Engineer: The target is the PhiH1 repressor from Halobacteriales, or possibly one domain of it: MRHSASWQNLWDDRILEIASLDDDGVVSVGDLSNHDLIRTSRSTVSRRCKKLAEHGLFRRVAEGVYVITDEGRGYLEGEYDVDQGIWLDQNQAEDGPTGPDAGTEEANGA

The starting nanobody, numbered sequentially along its chain, is: QVQLQESGGGLVQPGGSLRLSCAASGTISNFNIAGWYRQAPGKERELVASIFRAGDTIYAESVEGRFTISRDNVKNTLYLQMNSLKPEDTAMYYCRDYKTKSWGQGTQVTVSS

The two are predicted to dock like this:
Amino acid sequence: MRHSASWQNLWDDRILEIASLDDDGVVSVGDLSNHDLIRTSRSTVSRRCKKLAEHGLFRRVAEGVYVITDEGRGYLEGEYDVDQGIWLDQNQAEDGPTGPDAGTEEANGA
Amino acid sequence: QVQLQESGGGLVQPGGSLRLSCAASGTISNFNIAGWYRQAPGKERELVASIFRAGDTIYAESVEGRFTISRDNVKNTLYLQMNSLKPEDTAMYYCRDYKTKSWGQGTQVTVSS
């Protein structure tokens, strides 16, 4: 079960899912805008990718190029709560202040 | 590598129903993001229905309300339930798994009185 926040819209999950299919987790706004399953404008895609990066689910690696973070993958798996900004471990999130910022690093475990 | 096999096509009268299946074998395919396409003679292949990992779906306007895409993750099988079939639905139907970007060989659906 995914734990979304109120700022997300239906394109956010679809964009994250498509990014997760790439072995390196990389997507571009250009490729997404031409994707058969993305039925919205390039400007909307660009805004959603920026929004995803602002909340730590993407990391911007170049103009218009993003990579899905560990938090982004965790969100898709129901392991990361986007609204609270915390990781969920089985029945409860880990204590502590470590929050979603770890998404700029390689996955180092849960 | 990836092998996708469509089945369930056939000849049907207008108003009839068919259920297409697409099985994946020998593969890392899981239909987390998947779709059904169709191609009528002389036309380009078009998206008919797609499904995302979360289960949300997209349908072509011409089939919405009549077709339902679904999957069984245990059997690793993608389905397309086609109701209220019309002659304009006549086409070769293909499944696609977006992880592997693979296509099946297709199954023919013919709607004729």
């Amino acid at each position: 079960m995914r734990h979304s926040a109120s700022w997300q819209n239906l394109w956010d999950d679809r964009i994250l899912e498509i990014a997760s299919l790439d072995d390196d987790g990389v997507v571009s706004v250009g490729d997404l805008s031409n994707h058969d399953l993305i039925r919205t404008s390039r400007s909307t895609v660009s805004r959603r990718c920026k929004k995803l990066a602002e909340h730590g689910l993407f990391r911007r690696v170049a103009e218009g190029v993003y990579v899905i973070t560990d938090e982004g993958r965790g969100y898709l798996e129901g392991e990361y709560d986007v609204d609270q900004g915390i990781w969920l471990d089985q029945n409860q999130a880990e204590d502590g202040p470590t929050g979603p910022d770890a998404g700029t690093e390689e996955a180092n475990g849960a | 590598q990836v092998q996708l096999q469509e089945s369930g096509g056939g000849l049907v009268q207008p108003g009839g129903s068919l259920r297409l299946s697409c099985a994946a074998s020998g593969t890392i395919s899981n239909f987390n993001i998947a779709g059904w396409y169709r191609q009528a003679p002389g036309k380009e292949r078009e998206l008919v229905a797609s499904i995302f990992r979360a289960g949300d779906t997209i349908y072509a306007e011409s089939v919405e309300g009549r077709f339902t895409i679904s999957r069984d993750n245990v059997k690793n099988t993608l389905y397309l339930q086609m109701n209220s079939l019309k002659p304009e639905d006549t086409a070769m139907y293909y499944c696609r798994d977006y992880k592997t970007k693979s296509w099946g060989q297709g199954t023919q659906v013919t709607v004729s009185s």

Analyst: All the structures and changes in binding here are computed predictions, with none measured at the bench.

Engineer: The first trial is Y98F, in the binder's CDR3. What happens?

Analyst: It is predicted to improve binding and becomes the reference, the design to beat. Y98 rests against the target's loop residues H35 and L37, and F98 keeps both contacts, although the binder's L47 loses touch with L37. The ring seems to do the work here, with no need for the polar hydroxyl.

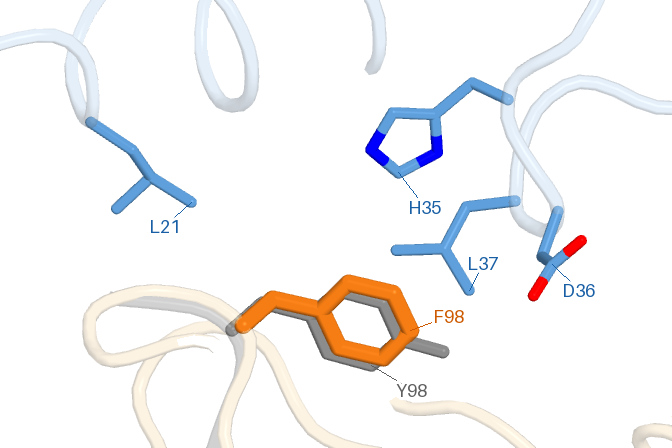
Y98F beside target L21, H35, D36 and L37, with the old side chain in gray, the new one in orange and target residues in blue. These views use one predicted model apiece and draw its polar contacts as dashes; the description keeps to bonds found in a majority of the models.

Engineer: What about S50R, in CDR2?

Analyst: The calculation strongly disfavors it. S50 only grazes the target's L37. R50 forms salt bridges with target D22 and D24 and lies against V26, but with the nanobody docked differently. A long, charged side chain probably cannot fit the original arrangement, and the new bridges do not compensate.

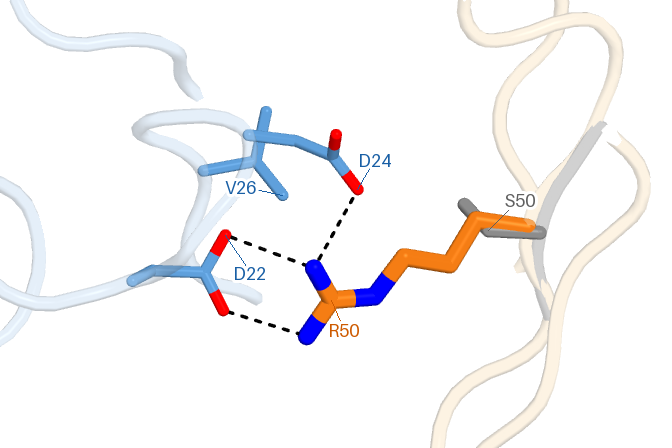
S50R with target D22, D24 and V26, the old binder overlaid on the new pose.

Engineer: And F52Y, also in CDR2?

Analyst: It is predicted to impair binding severely. F52 nestles among R14, E17 and I18 on a target helix and L37 on the loop. With tyrosine, no reliable binding arrangement emerges. My inference is that this snug site cannot accommodate an added hydroxyl.

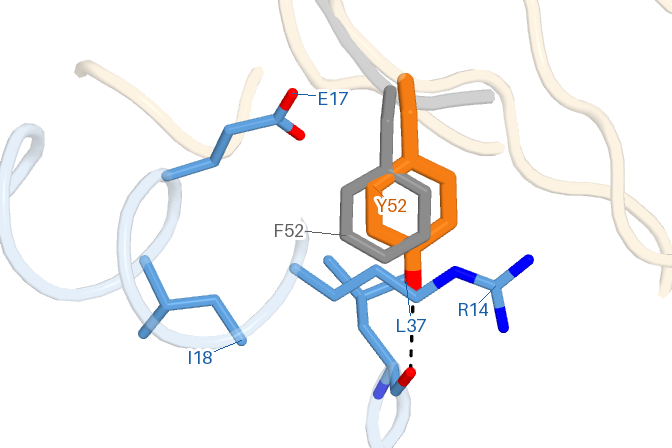
F52Y with target R14, E17, I18 and L37.

Engineer: How does the CDR2 pair F52S/Y59K fare?

Analyst: The pair is heavily disfavored, and the complex cannot be modelled with confidence. Serine removes the ring that bridges the target's helix and loop, while lysine puts a positive charge where Y59 brushes the target's R39. Either could hurt, and this trial cannot separate them.

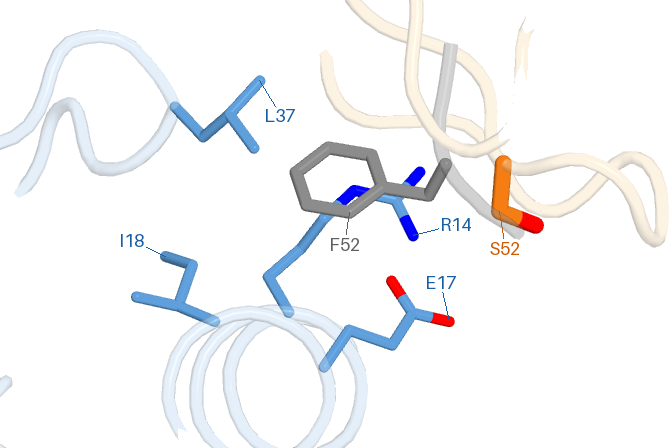
F52S with target R14, E17, I18 and L37.

Engineer: What does I58Y do, further along CDR2?

Analyst: It is predicted to diminish binding sharply. I58 lies against the target's R14 and R39. Y58 leans on R39 and hydrogen bonds to it, but gives up R14. The binder's F52 also loses target I18, and A54 loses its backbone hydrogen bond to target E17. The rigid, bulky ring may be nudging CDR2 off the helix.

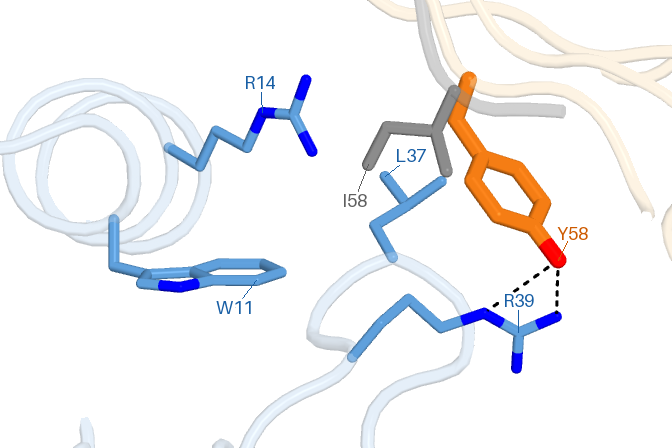
I58Y with target W11, R14, L37 and R39.

Engineer: Back in CDR3, what about F98R?

Analyst: The calculation comes out firmly against it. F98 covers the target's H35 and L37, whereas arginine leaves the docking uncertain. A flexible, charged side chain is probably a poor substitute for a ring on that patch, even with the target's acidic D36 nearby.

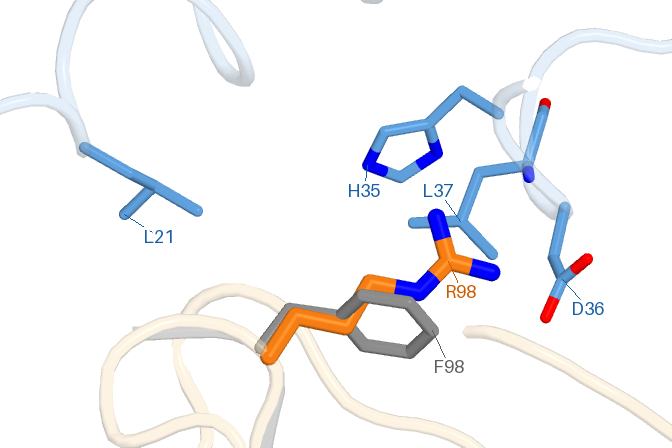
F98R with target L21, H35, D36 and L37, the variant overlaid on the earlier design's pose.

Engineer: Next is R53I/A54S, in CDR2.

Analyst: This pair is predicted to boost binding and becomes the reference. R53 makes a salt bridge with the target's E77 but sits close to its R2, another positive charge. I53 has neither interaction and packs against target E17, and both positions keep their backbone hydrogen bonds to E17. Elsewhere, the binder's F52 loses I18, and its D56 loses both a salt bridge to R14 and an unfavorable approach to E17. Relief of charge repulsion may explain the gain, though neither mutation can be credited alone.

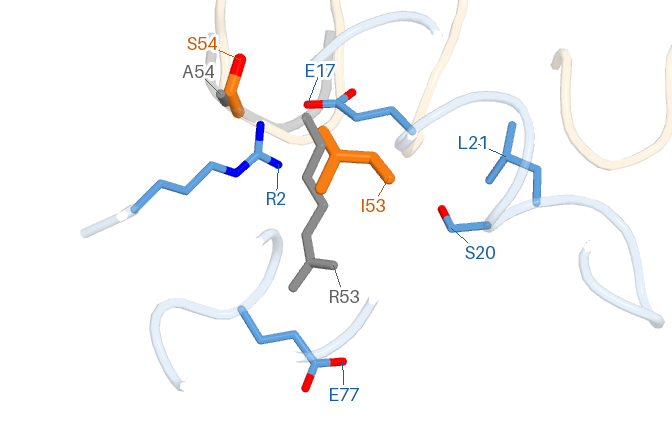
R53I/A54S with target R2, E17, S20, L21 and E77.

Engineer: What about F52I/K99Y, spanning CDR2 and CDR3?

Analyst: Together they are predicted to impair binding greatly, and the nanobody shifts on the target. I52 keeps the target's R14 and E17 but trades L37 for D13. Y99 still touches target L21, yet lacks the lysine's hydrogen bond to that backbone and its salt bridge with D23. The binder's S50 gains a hydrogen bond to R14 and I58 reaches W11, while I33 loses I18. Both mutations remove contacts, so either or both could be responsible.

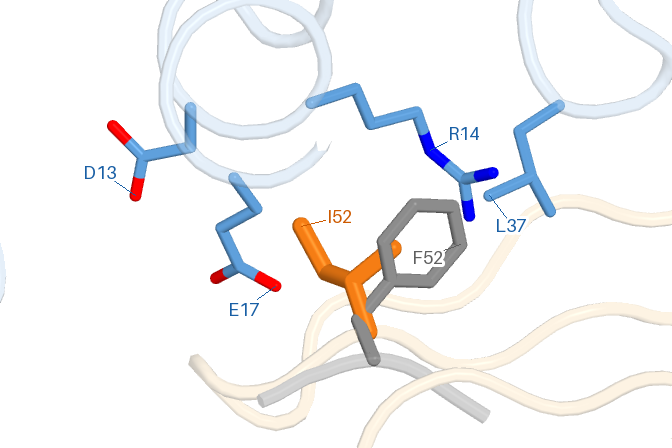
F52I with target D13, R14, E17 and L37.

Engineer: And S54E?

Analyst: It is disfavored by the calculation. S54 makes a backbone hydrogen bond to the target's E17. E54 loses that bond, instead lying against target R2 in a salt bridge and approaching the like-charged D13. The binder's D56 regains its bridge to R14, but the new ion pairs apparently do not offset the lost bond and the repulsion.

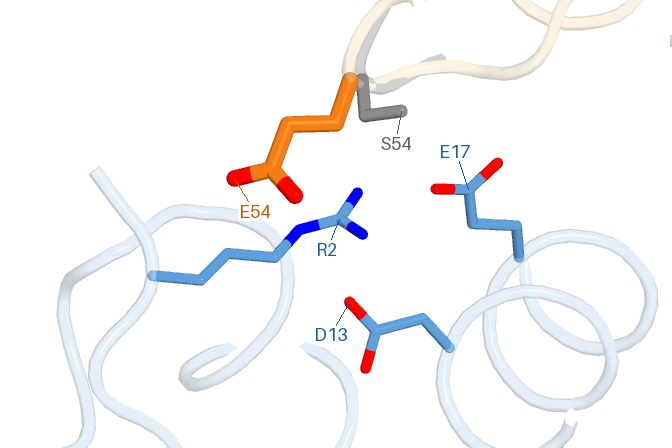
S54E with target R2, D13 and E17.

Engineer: How does I58M turn out?

Analyst: Binding is predicted to improve, so M58 joins the reference. In the preceding design, I58 rests on the target's helical R14, whereas M58 lies against L37 and R39 in the loop. Methionine is nonpolar, unbranched and flexible, which may let it settle along the loop without the disruption seen with tyrosine.

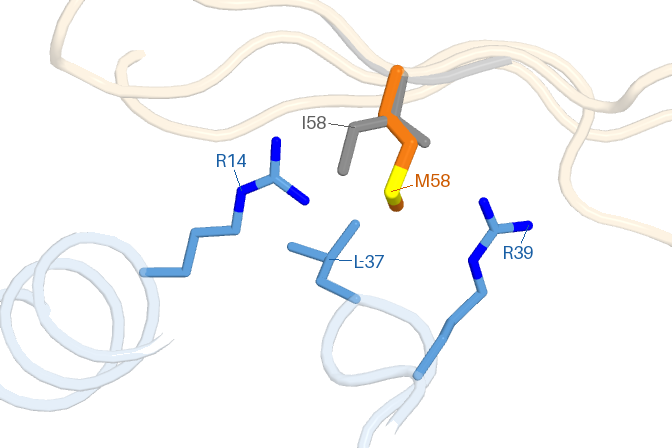
I58M with target R14, L37 and R39.

Engineer: What happens with F52L?

Analyst: It is predicted to diminish binding substantially. F52 touches the target's R14, E17 and L37, while L52 retains only R14. Being hydrophobic is evidently not enough, and the breadth of the flat ring seems necessary to reach helix and loop together.

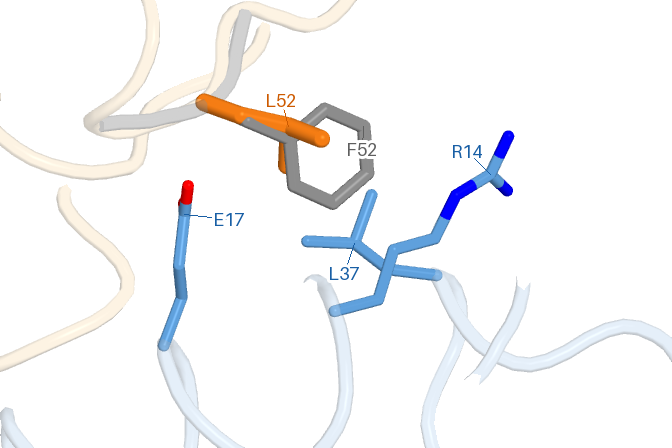
F52L with target R14, E17 and L37.

Engineer: And I53T?

Analyst: The predicted binding is essentially unchanged, and the reference keeps I53. T53 preserves the packing and backbone hydrogen bond to the target's E17, and adds hydrogen bonds to R2 and E17. The binder's I33 gains L37, M58 gains W11 and D56 bridges to R14, while its R96 loses a salt bridge with D36. A compact, uncharged, branched side chain seems sufficient. The extra hydrogen bonds may merely replace ones made with water.

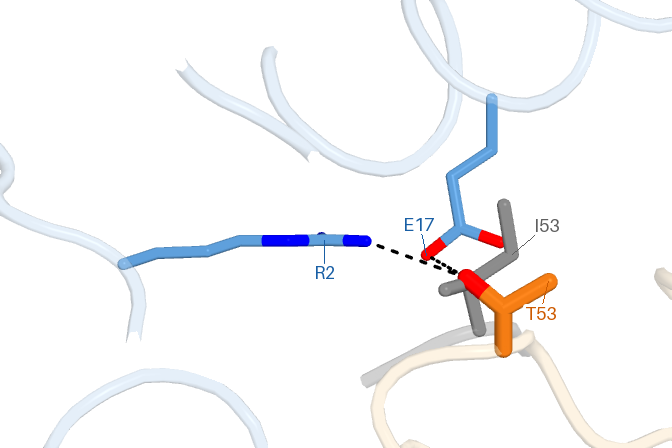
I53T with target R2 and E17, the old binder overlaid on the new pose.

Engineer: What does F98P do?

Analyst: The calculation disfavors it by a wide margin, and no dependable pose is found. Proline takes away the aromatic surface that meets the target's H35 and L37. It also constrains the backbone, so it may distort CDR3.

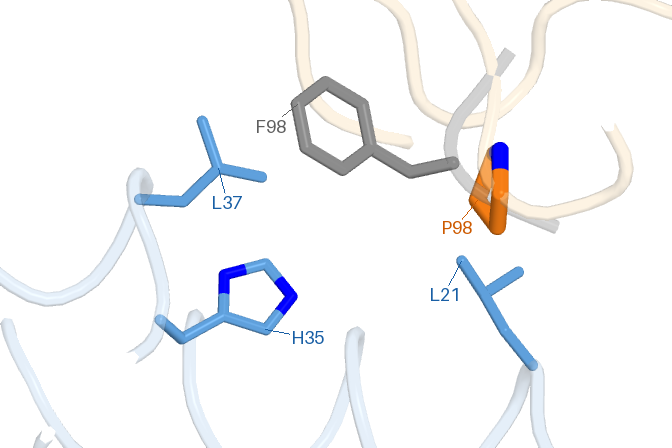
F98P with target L21, H35 and L37, the variant overlaid on the earlier design's pose.

Engineer: What about I53K?

Analyst: It is predicted to impair binding. K53 keeps the backbone hydrogen bond to the target's E17 and forms a salt bridge with E77, but loses the isoleucine's packing on E17. The binder's L47 gains a backbone hydrogen bond to R39, and D56 bridges to R14. Since arginine also reaches E77 and isoleucine and threonine do not, staying close against E17 seems worth more than that ion pair.

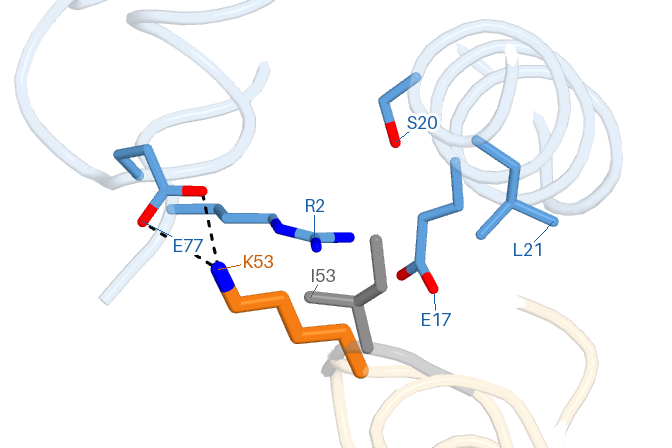
I53K with target R2, E17, S20, L21 and E77.

Engineer: How about S54I/T57I, both in CDR2?

Analyst: This combination is strongly disfavored. I54 touches the target's R2 and loses the backbone hydrogen bond to E17. T57 has a faint contact with target R14, while I57 has no consistent partner. The binder's D56 again bridges to R14. The lost bond echoes S54E and suggests that position 54 needs to be small, though T57I may contribute too.

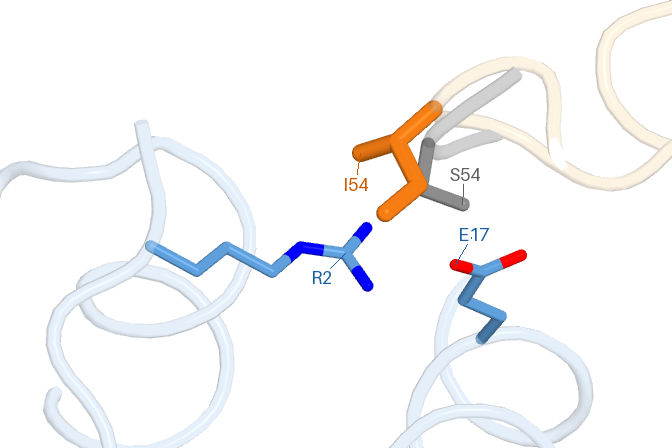
S54I with target R2 and E17.

Engineer: Moving to CDR1, what does N30G do?

Analyst: It is favored by the calculation and becomes the reference. Neither N30 nor G30 has a lasting contact with the target. Nearby, however, the binder's N32 now meets L21 and I33 reaches L37. D56 also bridges to R14, while R96 loses its bridge to D36. Glycine's backbone freedom may let CDR1 settle more closely, but the contacts do not establish the cause.

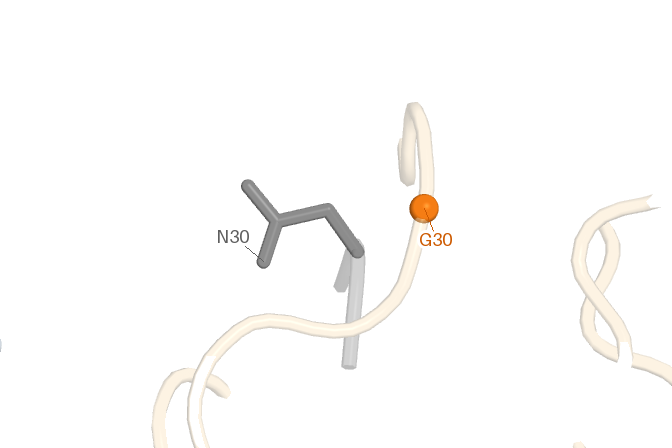
N30G, with no target residue close enough to be drawn.

Engineer: With G30 in place, how does F52L fare?

Analyst: Once more, it is predicted to impair binding severely. L52 holds on to the target's R14 but lets go of E17 and L37. This time the binder's D56 also loses its bridge to R14, and M58 loses R39. The ring appears to help position its neighbors as well.

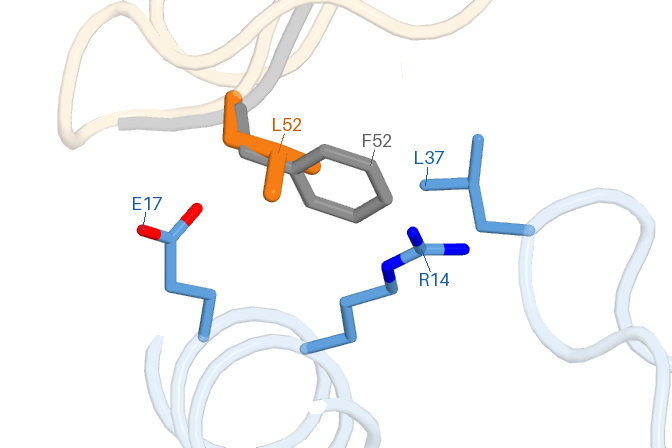
F52L with target R14, E17 and L37.

Engineer: And S50L?

Analyst: Leucine is predicted to diminish binding drastically, leaving no trustworthy model of the complex. S50 only skims the target's L37, which might look like a gap to fill. Yet both arginine and leucine upset the docking, so there is probably little room beyond a serine.

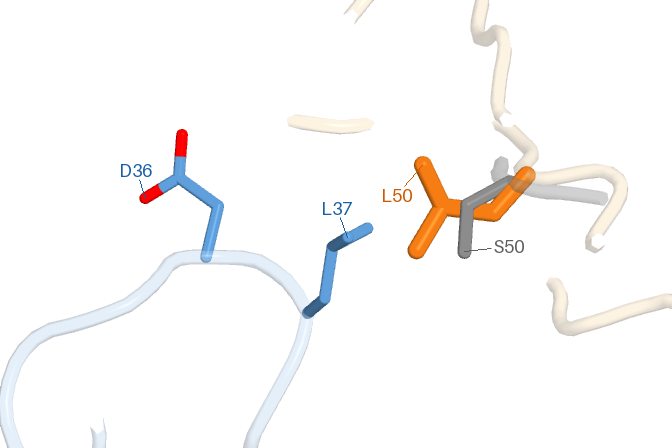
S50L with target D36 and L37.

Engineer: What about Y59L?

Analyst: The calculation is indifferent to it, so the reference keeps Y59. Neither side chain maintains contact with the target in this design, which fits the lack of effect.

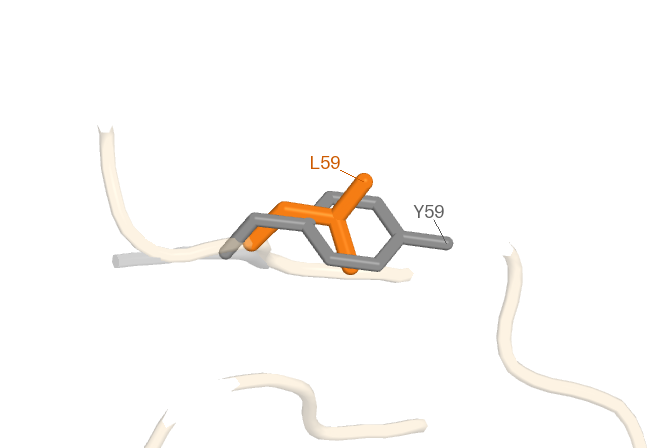
Y59L, with no target residue close enough to be drawn.

Engineer: Which design comes out best overall?

Analyst: The one carrying N30G/R53I/A54S/I58M/Y98F. It is predicted to bind far better than the starting nanobody, and its interface is modelled with confidence. Its sequence is: QVQLQESGGGLVQPGGSLRLSCAASGTISGFNIAGWYRQAPGKERELVASIFISGDTMYAESVEGRFTISRDNVKNTLYLQMNSLKPEDTAMYYCRDFKTKSWGQGTQVTVSS

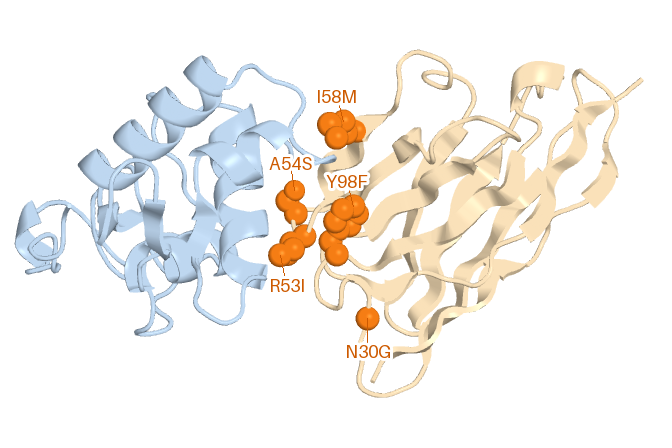
The whole final complex, with the target in pale blue, the binder in pale orange and the side chains that differ from the start as orange spheres.

Engineer: So what does this target want from a binder?

Analyst: The predictions favor a close fit across two features of the target, the helix bearing R14, E17, I18 and L21, and the loop from H35 to R39. The binder's F52 spans both, and every design that replaces it fares far worse. I33 also touches both. Against the loop, the calculation favors phenylalanine at binder position 98 and a flexible methionine at 58, with the framework's Y37 hydrogen bonding to target D36 and L47 resting on it.

Along the helix, it favors keeping the backbone hydrogen bonds from binder positions 53 and 54 to E17, with isoleucine or threonine at 53 and a small residue at 54. The binder's N32 and K99 cover L21, and glycine at 30 seems to help indirectly. D56 pairs with target R14, though that bridge appears in both favored and disfavored designs.

The predictions argue against larger side chains at binder positions 50 and 54, tyrosine at 52 or 58, lysine at 53, and arginine or proline at 98. Above all, they do not favor gaining a salt bridge or hydrogen bond at the expense of the existing packing and the backbone bonds to E17.